Engineer: How does this 94-residue minibinder sit on its target, a DUF4242 domain-containing protein from Actinomycetes?

Target: MNTPVLDKRNGSIIMKTFLIERQVPGASSLTHQELAEISQTSNAAVDSLGIPYTWITTYVAGDKLYCLHSTDDAESVREHARRGGFPANLVSEVVAEFGPQTAGEAR

Starting design: MTREEVIRAAEEHIRLFAETSGAFLAILHRLAAAEIEEKGMSDEEAERYYRKFVRDNAEVSIDALYYLAREIRKSPKPDLELLRRIEELLEELQ

Analyst: All structures and binding changes here are computed predictions, not lab measurements. On binder helix 2, F24 lies against a hydrophobic patch of target V24, I38, L65, F86 and P87, with binder L25, I27, R30 and L31 making contacts around it. Binder helix 3 meets target R82, R83 and the G85 to P87 loop.

Engineer: Binder R30 forms a salt bridge with target E34, and binder V60 rests on target G85, F86 and P87. Does R30E/V60A make a better or a worse binder?

Analyst: A worse one, by prediction, with no reliable placement. Glutamate may repel target E34, and alanine would cover less of the loop, but their effects can't be separated. The start remains the parent, the design each candidate is made from and compared with.

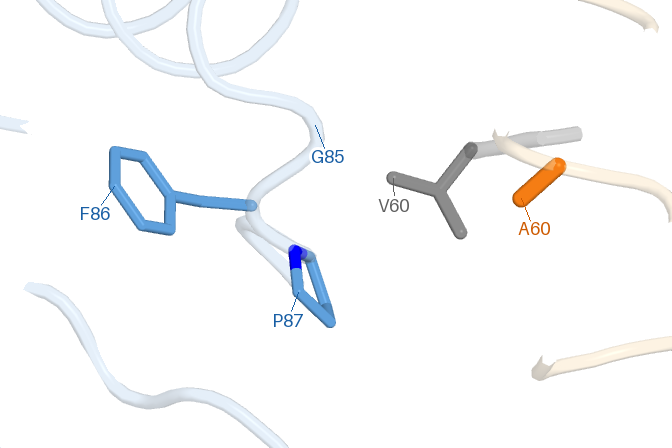
V60A laid onto the parent's pose, with the old side chain gray, the new one orange, and target G85, F86 and P87 blue. In every panel, a dashed line is a polar contact in that particular model; the discussion ignores those that don't recur across predictions.

Engineer: Binder S21, in a loop, grazes target T41. Is S21T likely to hurt the interaction?

Analyst: Yes, it is predicted to hurt, so serine stays. The pose is uncertain, but threonine's branched side chain may crowd the loop or restrict its backbone.

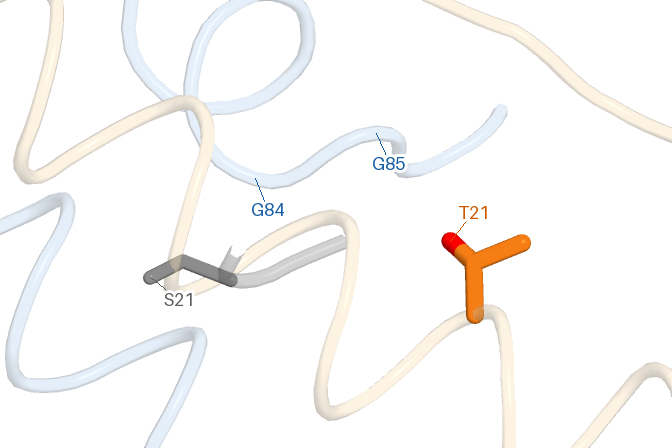
S21T laid onto the parent's pose, beside target G84 and G85.

Engineer: Binder L28, on helix 2, just reaches target V24. Which way does L28M shift affinity?

Analyst: Upward; predicted affinity rises. M28 settles against target P87, probably because a longer, unbranched side chain reaches a ring that leucine misses. This candidate becomes the parent.

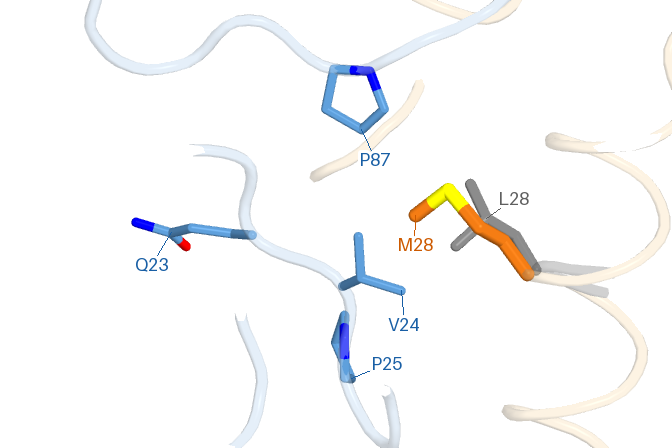
L28M with target Q23, V24, P25 and P87.

Engineer: Binder F24 contacts target V24, I38, L65, F86 and P87. Can I order F24W without worrying about losing binding?

Analyst: No, predicted binding drops sharply, and the parent stands. No dependable pose emerges; the larger indole ring may not fit the patch.

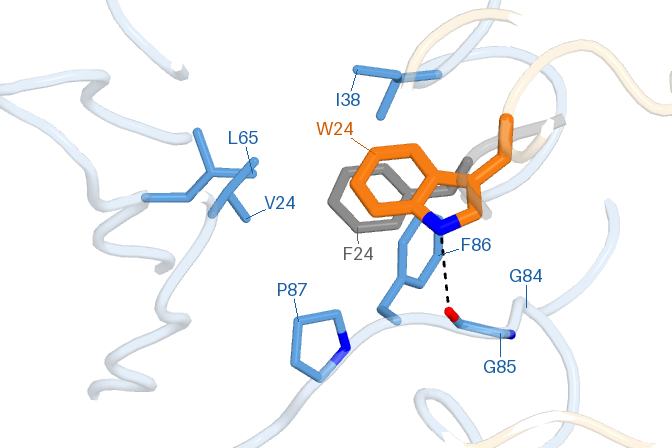
F24W among target V24, I38, L65, F86 and P87.

Engineer: Binder Y67, on helix 3, lies against target R83. Does Y67H reduce affinity?

Analyst: Yes, modelled affinity falls a long way, so tyrosine stays. The new contacts are unclear, but histidine's smaller ring plausibly gives the arginine less surface to lie on.

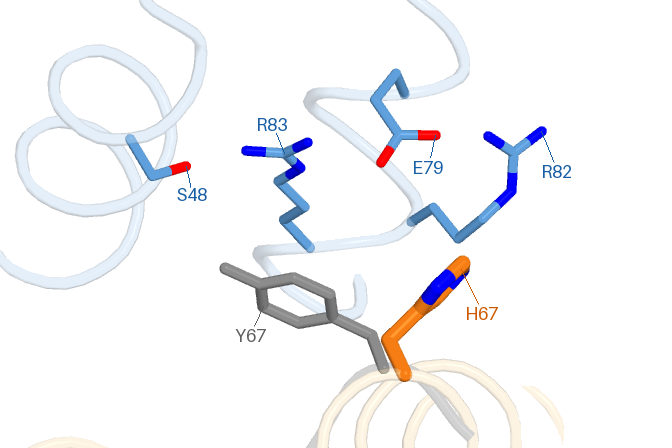
Y67H laid onto the parent's pose, near target S48, E79, R82 and R83.

Engineer: Binder D56, on helix 3, has no consistent target contact. Would D56E hurt how the binder sticks?

Analyst: No, no real effect is predicted. Glutamate keeps the charge and likewise finds no lasting partner, which may be why. The edit isn't carried forward.

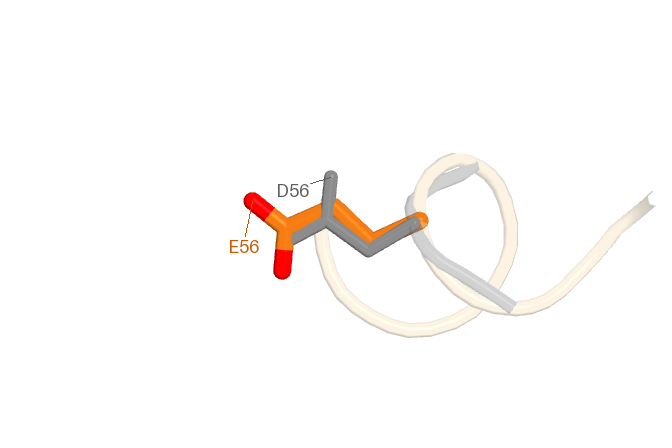
D56E, with no target residue close enough to draw.

Engineer: Binder I27 sits against target E34 and I38, and binder D63, on helix 3, against target R82. Is I27N/D63Y a better or a worse binder?

Analyst: A far worse one in the prediction, and its placement is unresolved. Polar asparagine may suit target I38 poorly, while tyrosine adds bulk and removes a negative charge beside target R82. Either could be responsible, and neither is kept.

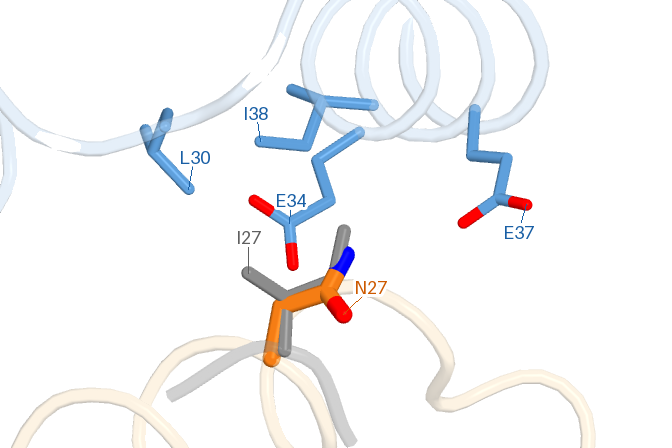
I27N with target L30, E34, E37 and I38.

Engineer: Binder F24 occupies the hydrophobic patch, and binder L31, further along helix 2, touches target G26 and L30. Is F24M/L31S likely to hurt the interaction?

Analyst: No, it is predicted to help greatly. M24 contacts target V24, I38 and F86, S31 hydrogen-bonds to the backbone of target P25, and binder A23 now meets target E37. Flexible methionine may fit better than a rigid ring, though this candidate alone can't assign credit. Both edits enter the parent.

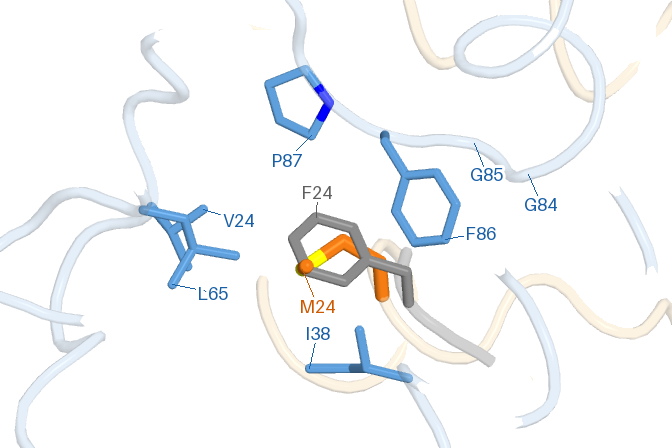
F24M among target V24, I38, L65, F86 and P87.

Engineer: Binder N57, on helix 3, brushes target P87. In which direction does N57L move affinity?

Analyst: Downward; predicted affinity drops steeply, so asparagine stays. There is no trustworthy pose, and the faint original contact doesn't explain so large a loss.

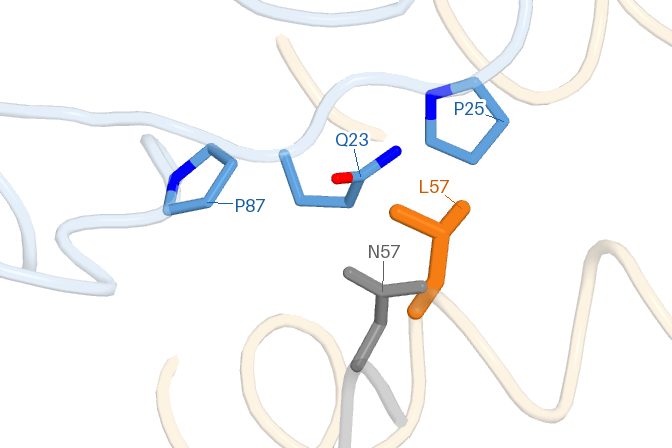
N57L near target Q23, P25 and P87.

Engineer: Binder I27 still touches target E34 and I38, and binder Y67 target R83. Can I order I27R/Y67E without risking binding?

Analyst: No, binding is expected to fall heavily, and the parent is unchanged. The new charges look complementary to target E34 and R83, yet no clear pose forms. Lost nonpolar packing may outweigh any attraction, though neither edit can be blamed individually.

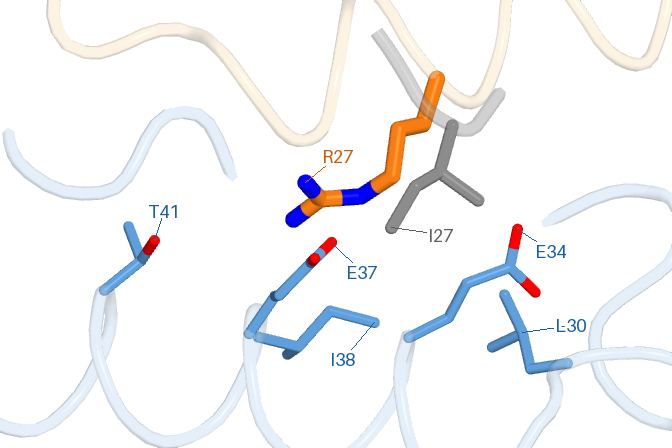
I27R with target L30, E34, E37, I38 and T41.

Engineer: Binder V60 rests on target G85, F86 and P87. Does V60F reduce affinity?

Analyst: Yes, computed affinity decreases, so valine stays. F60 contacts target P87, A88 and N89, suggesting that the ring is too big for valine's spot and reaches further along the chain. Binder R30 regains its salt bridge to target E34, apparently without compensating.

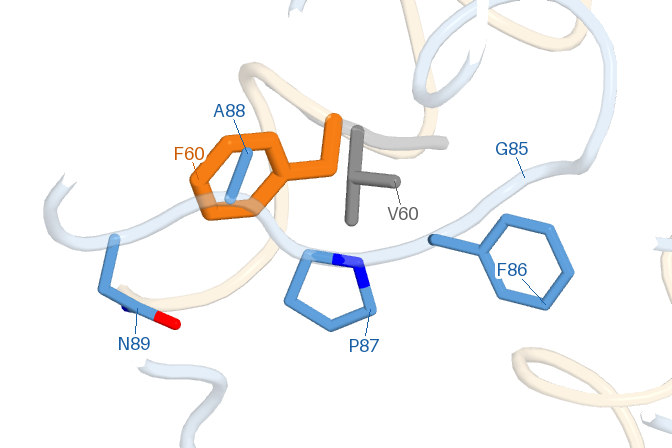
V60F with target G85, F86, P87, A88 and N89.

Engineer: Binder S31 hydrogen-bonds to the backbone of target P25. Would S31L, restoring leucine, hurt how the binder sticks?

Analyst: No, it is predicted to help, and this becomes the parent. L31 lies against target G26, and the salt bridge from binder R30 to target E34 returns; together these may outweigh the hydrogen bond. With serine gone, F24M is left as the source of the earlier pair's gain.

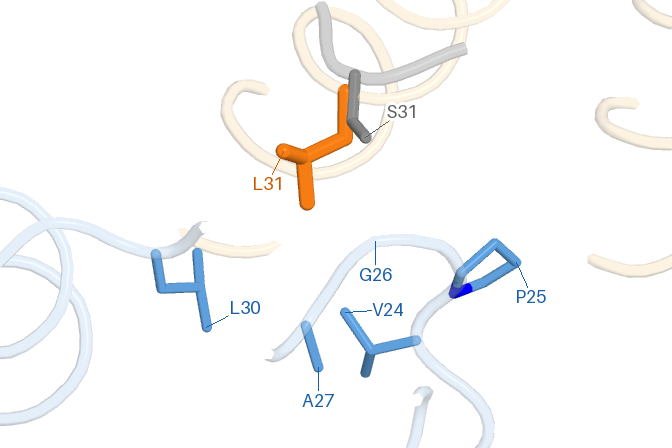
S31L with target V24, P25, G26, A27 and L30.

Engineer: In this parent, binder N57 again only skims target P87. Does N57L make a better or a worse binder here?

Analyst: A much worse one, by prediction, and it is set aside. The binder again can't be placed reliably. Asparagine may have a polar or structural role that the contacts don't reveal.

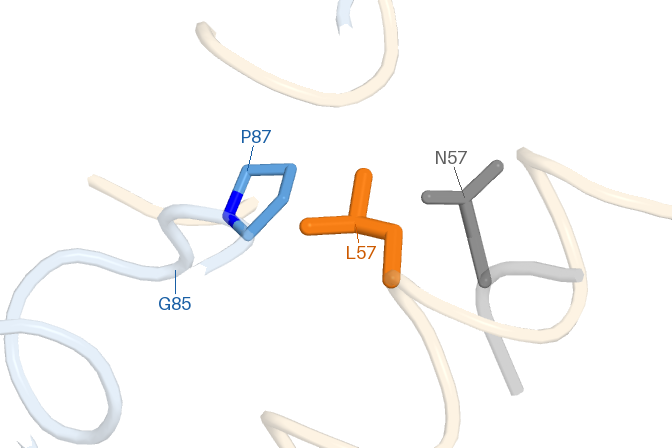
N57L near target G85 and P87.

Engineer: Binder V60 still covers target G85, F86 and P87. Is V60F likely to hurt with binder L31 restored?

Analyst: Yes, it is predicted to hurt badly, so valine is retained. F60 touches those same residues, and binder R70 is no longer close to the like charge of target R83. These contacts don't explain the loss, though excess bulk would fit both V60F candidates.

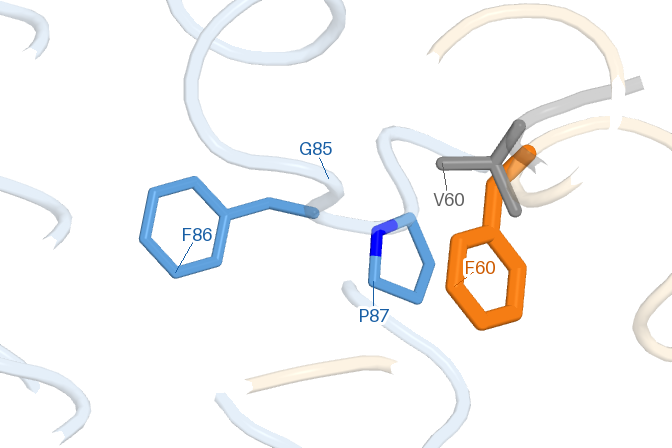
V60F with target G85, F86 and P87.

Engineer: Binder Y67 leans on target R83. Which way does Y67W shift affinity?

Analyst: Far downward in the prediction, and the parent stands. W67 still meets target R83, so contact alone seems insufficient. Since histidine also fares poorly, tyrosine's particular size or its hydroxyl may matter.

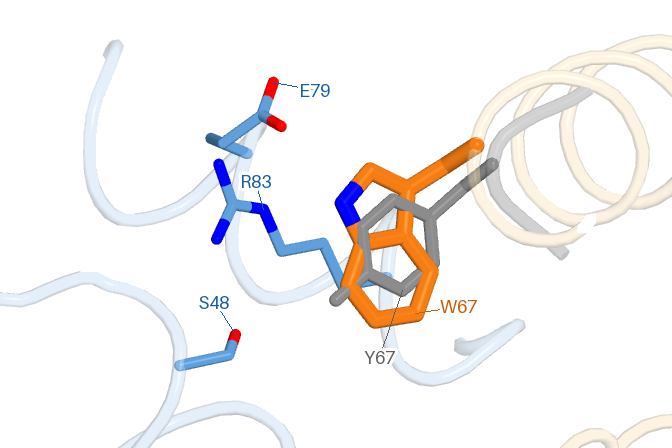
Y67W with target S48, E79 and R83.

Engineer: Binder Y66, on helix 3, makes no persistent target contact. Can I order Y66E without losing binding?

Analyst: Yes, predicted binding holds about steady. E66 doesn't engage the target either, which probably explains the tolerance. Binder R70 is no longer near target R83, with no evident benefit. The parent keeps tyrosine.

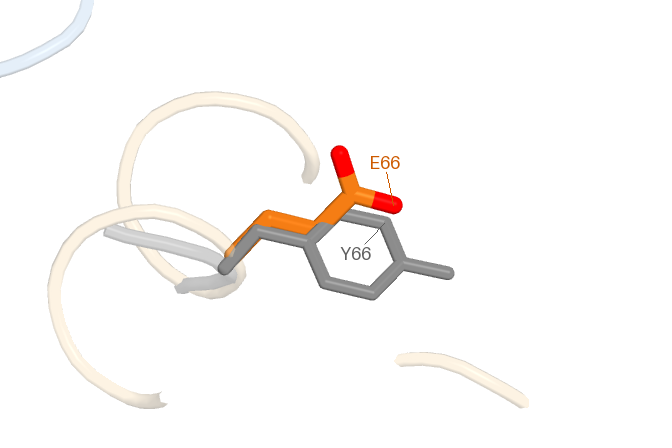
Y66E, with no target residue near enough to show.

Engineer: Binder I27 nestles against target E34 and I38. Does I27F reduce affinity?

Analyst: Yes, modelled affinity decreases greatly, so isoleucine stays. No convincing pose remains. Phenylalanine is also hydrophobic, which suggests that this site selects for size and shape too.

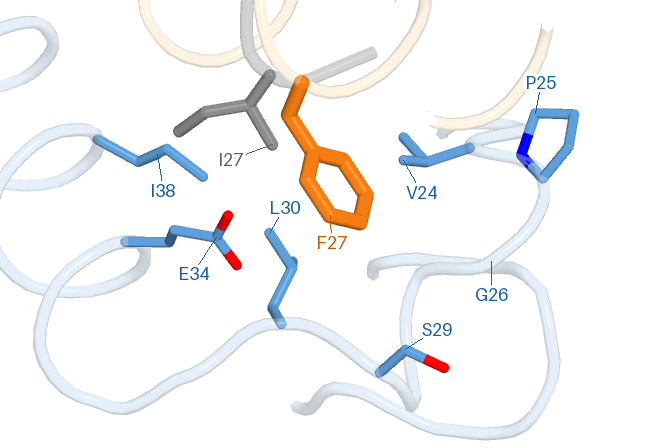
I27F with target residues including V24, L30, E34 and I38.

Engineer: Binder S21 lightly touches target T41 from its loop. Would S21G hurt how the binder sticks?

Analyst: No, it is predicted to help, and the edit is kept. G21 has no stable target contact, so the effect is probably indirect. Glycine may relieve crowding or let the backbone turn more easily, consistent with bulkier threonine faring worse.

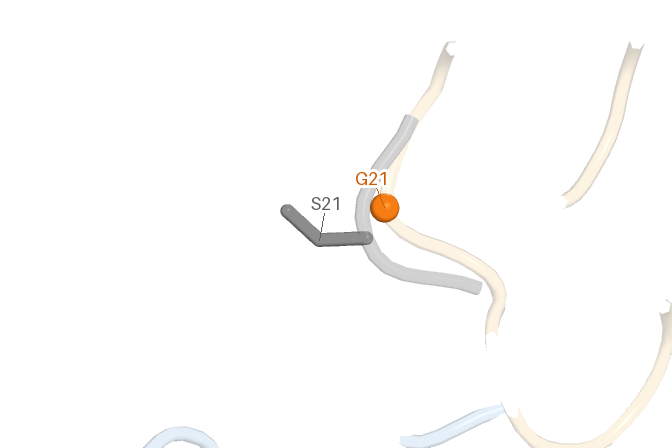
S21G, with no target residue within drawing distance.

Engineer: Which candidate is best overall?

Analyst: The one carrying S21G/F24M/L28M, which is predicted to bind far better than the start and has a confidently modelled interface.

Final design: MTREEVIRAAEEHIRLFAETGGAMLAIMHRLAAAEIEEKGMSDEEAERYYRKFVRDNAEVSIDALYYLAREIRKSPKPDLELLRRIEELLEELQ

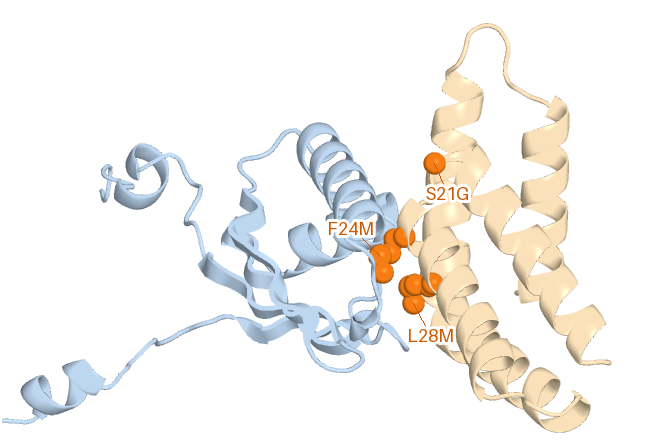
The final complex, with the target pale blue, the binder pale orange, and side chains that differ from the start as orange spheres.

Engineer: What does this target want from a binder?

Analyst: On binder helix 2, the predictions favor flexible hydrophobic side chains: M24 against target V24, I38, G85 and F86, and M28 against target V24 and P87. Around them, they favor binder I27 on target E34 and I38, binder L31 on target G26 and L30, and glycine at binder position 21. Binder L25 covers target G85 and binder R30 pairs with target E34, though neither contribution is isolated.

On helix 3, they favor compact V60 on target G85 and F86, Y67 on target R83, and keeping binder N57. Binder D63 meets target R82, but changes only in a paired edit. Binder positions 56 and 66 tolerate glutamate.

The predictions argue against tryptophan at binder position 24, phenylalanine at 27 or 60, threonine at 21, leucine at 57, and histidine or tryptophan at 67. They also discourage giving up nonpolar packing for a hydrogen bond or a seemingly complementary charge.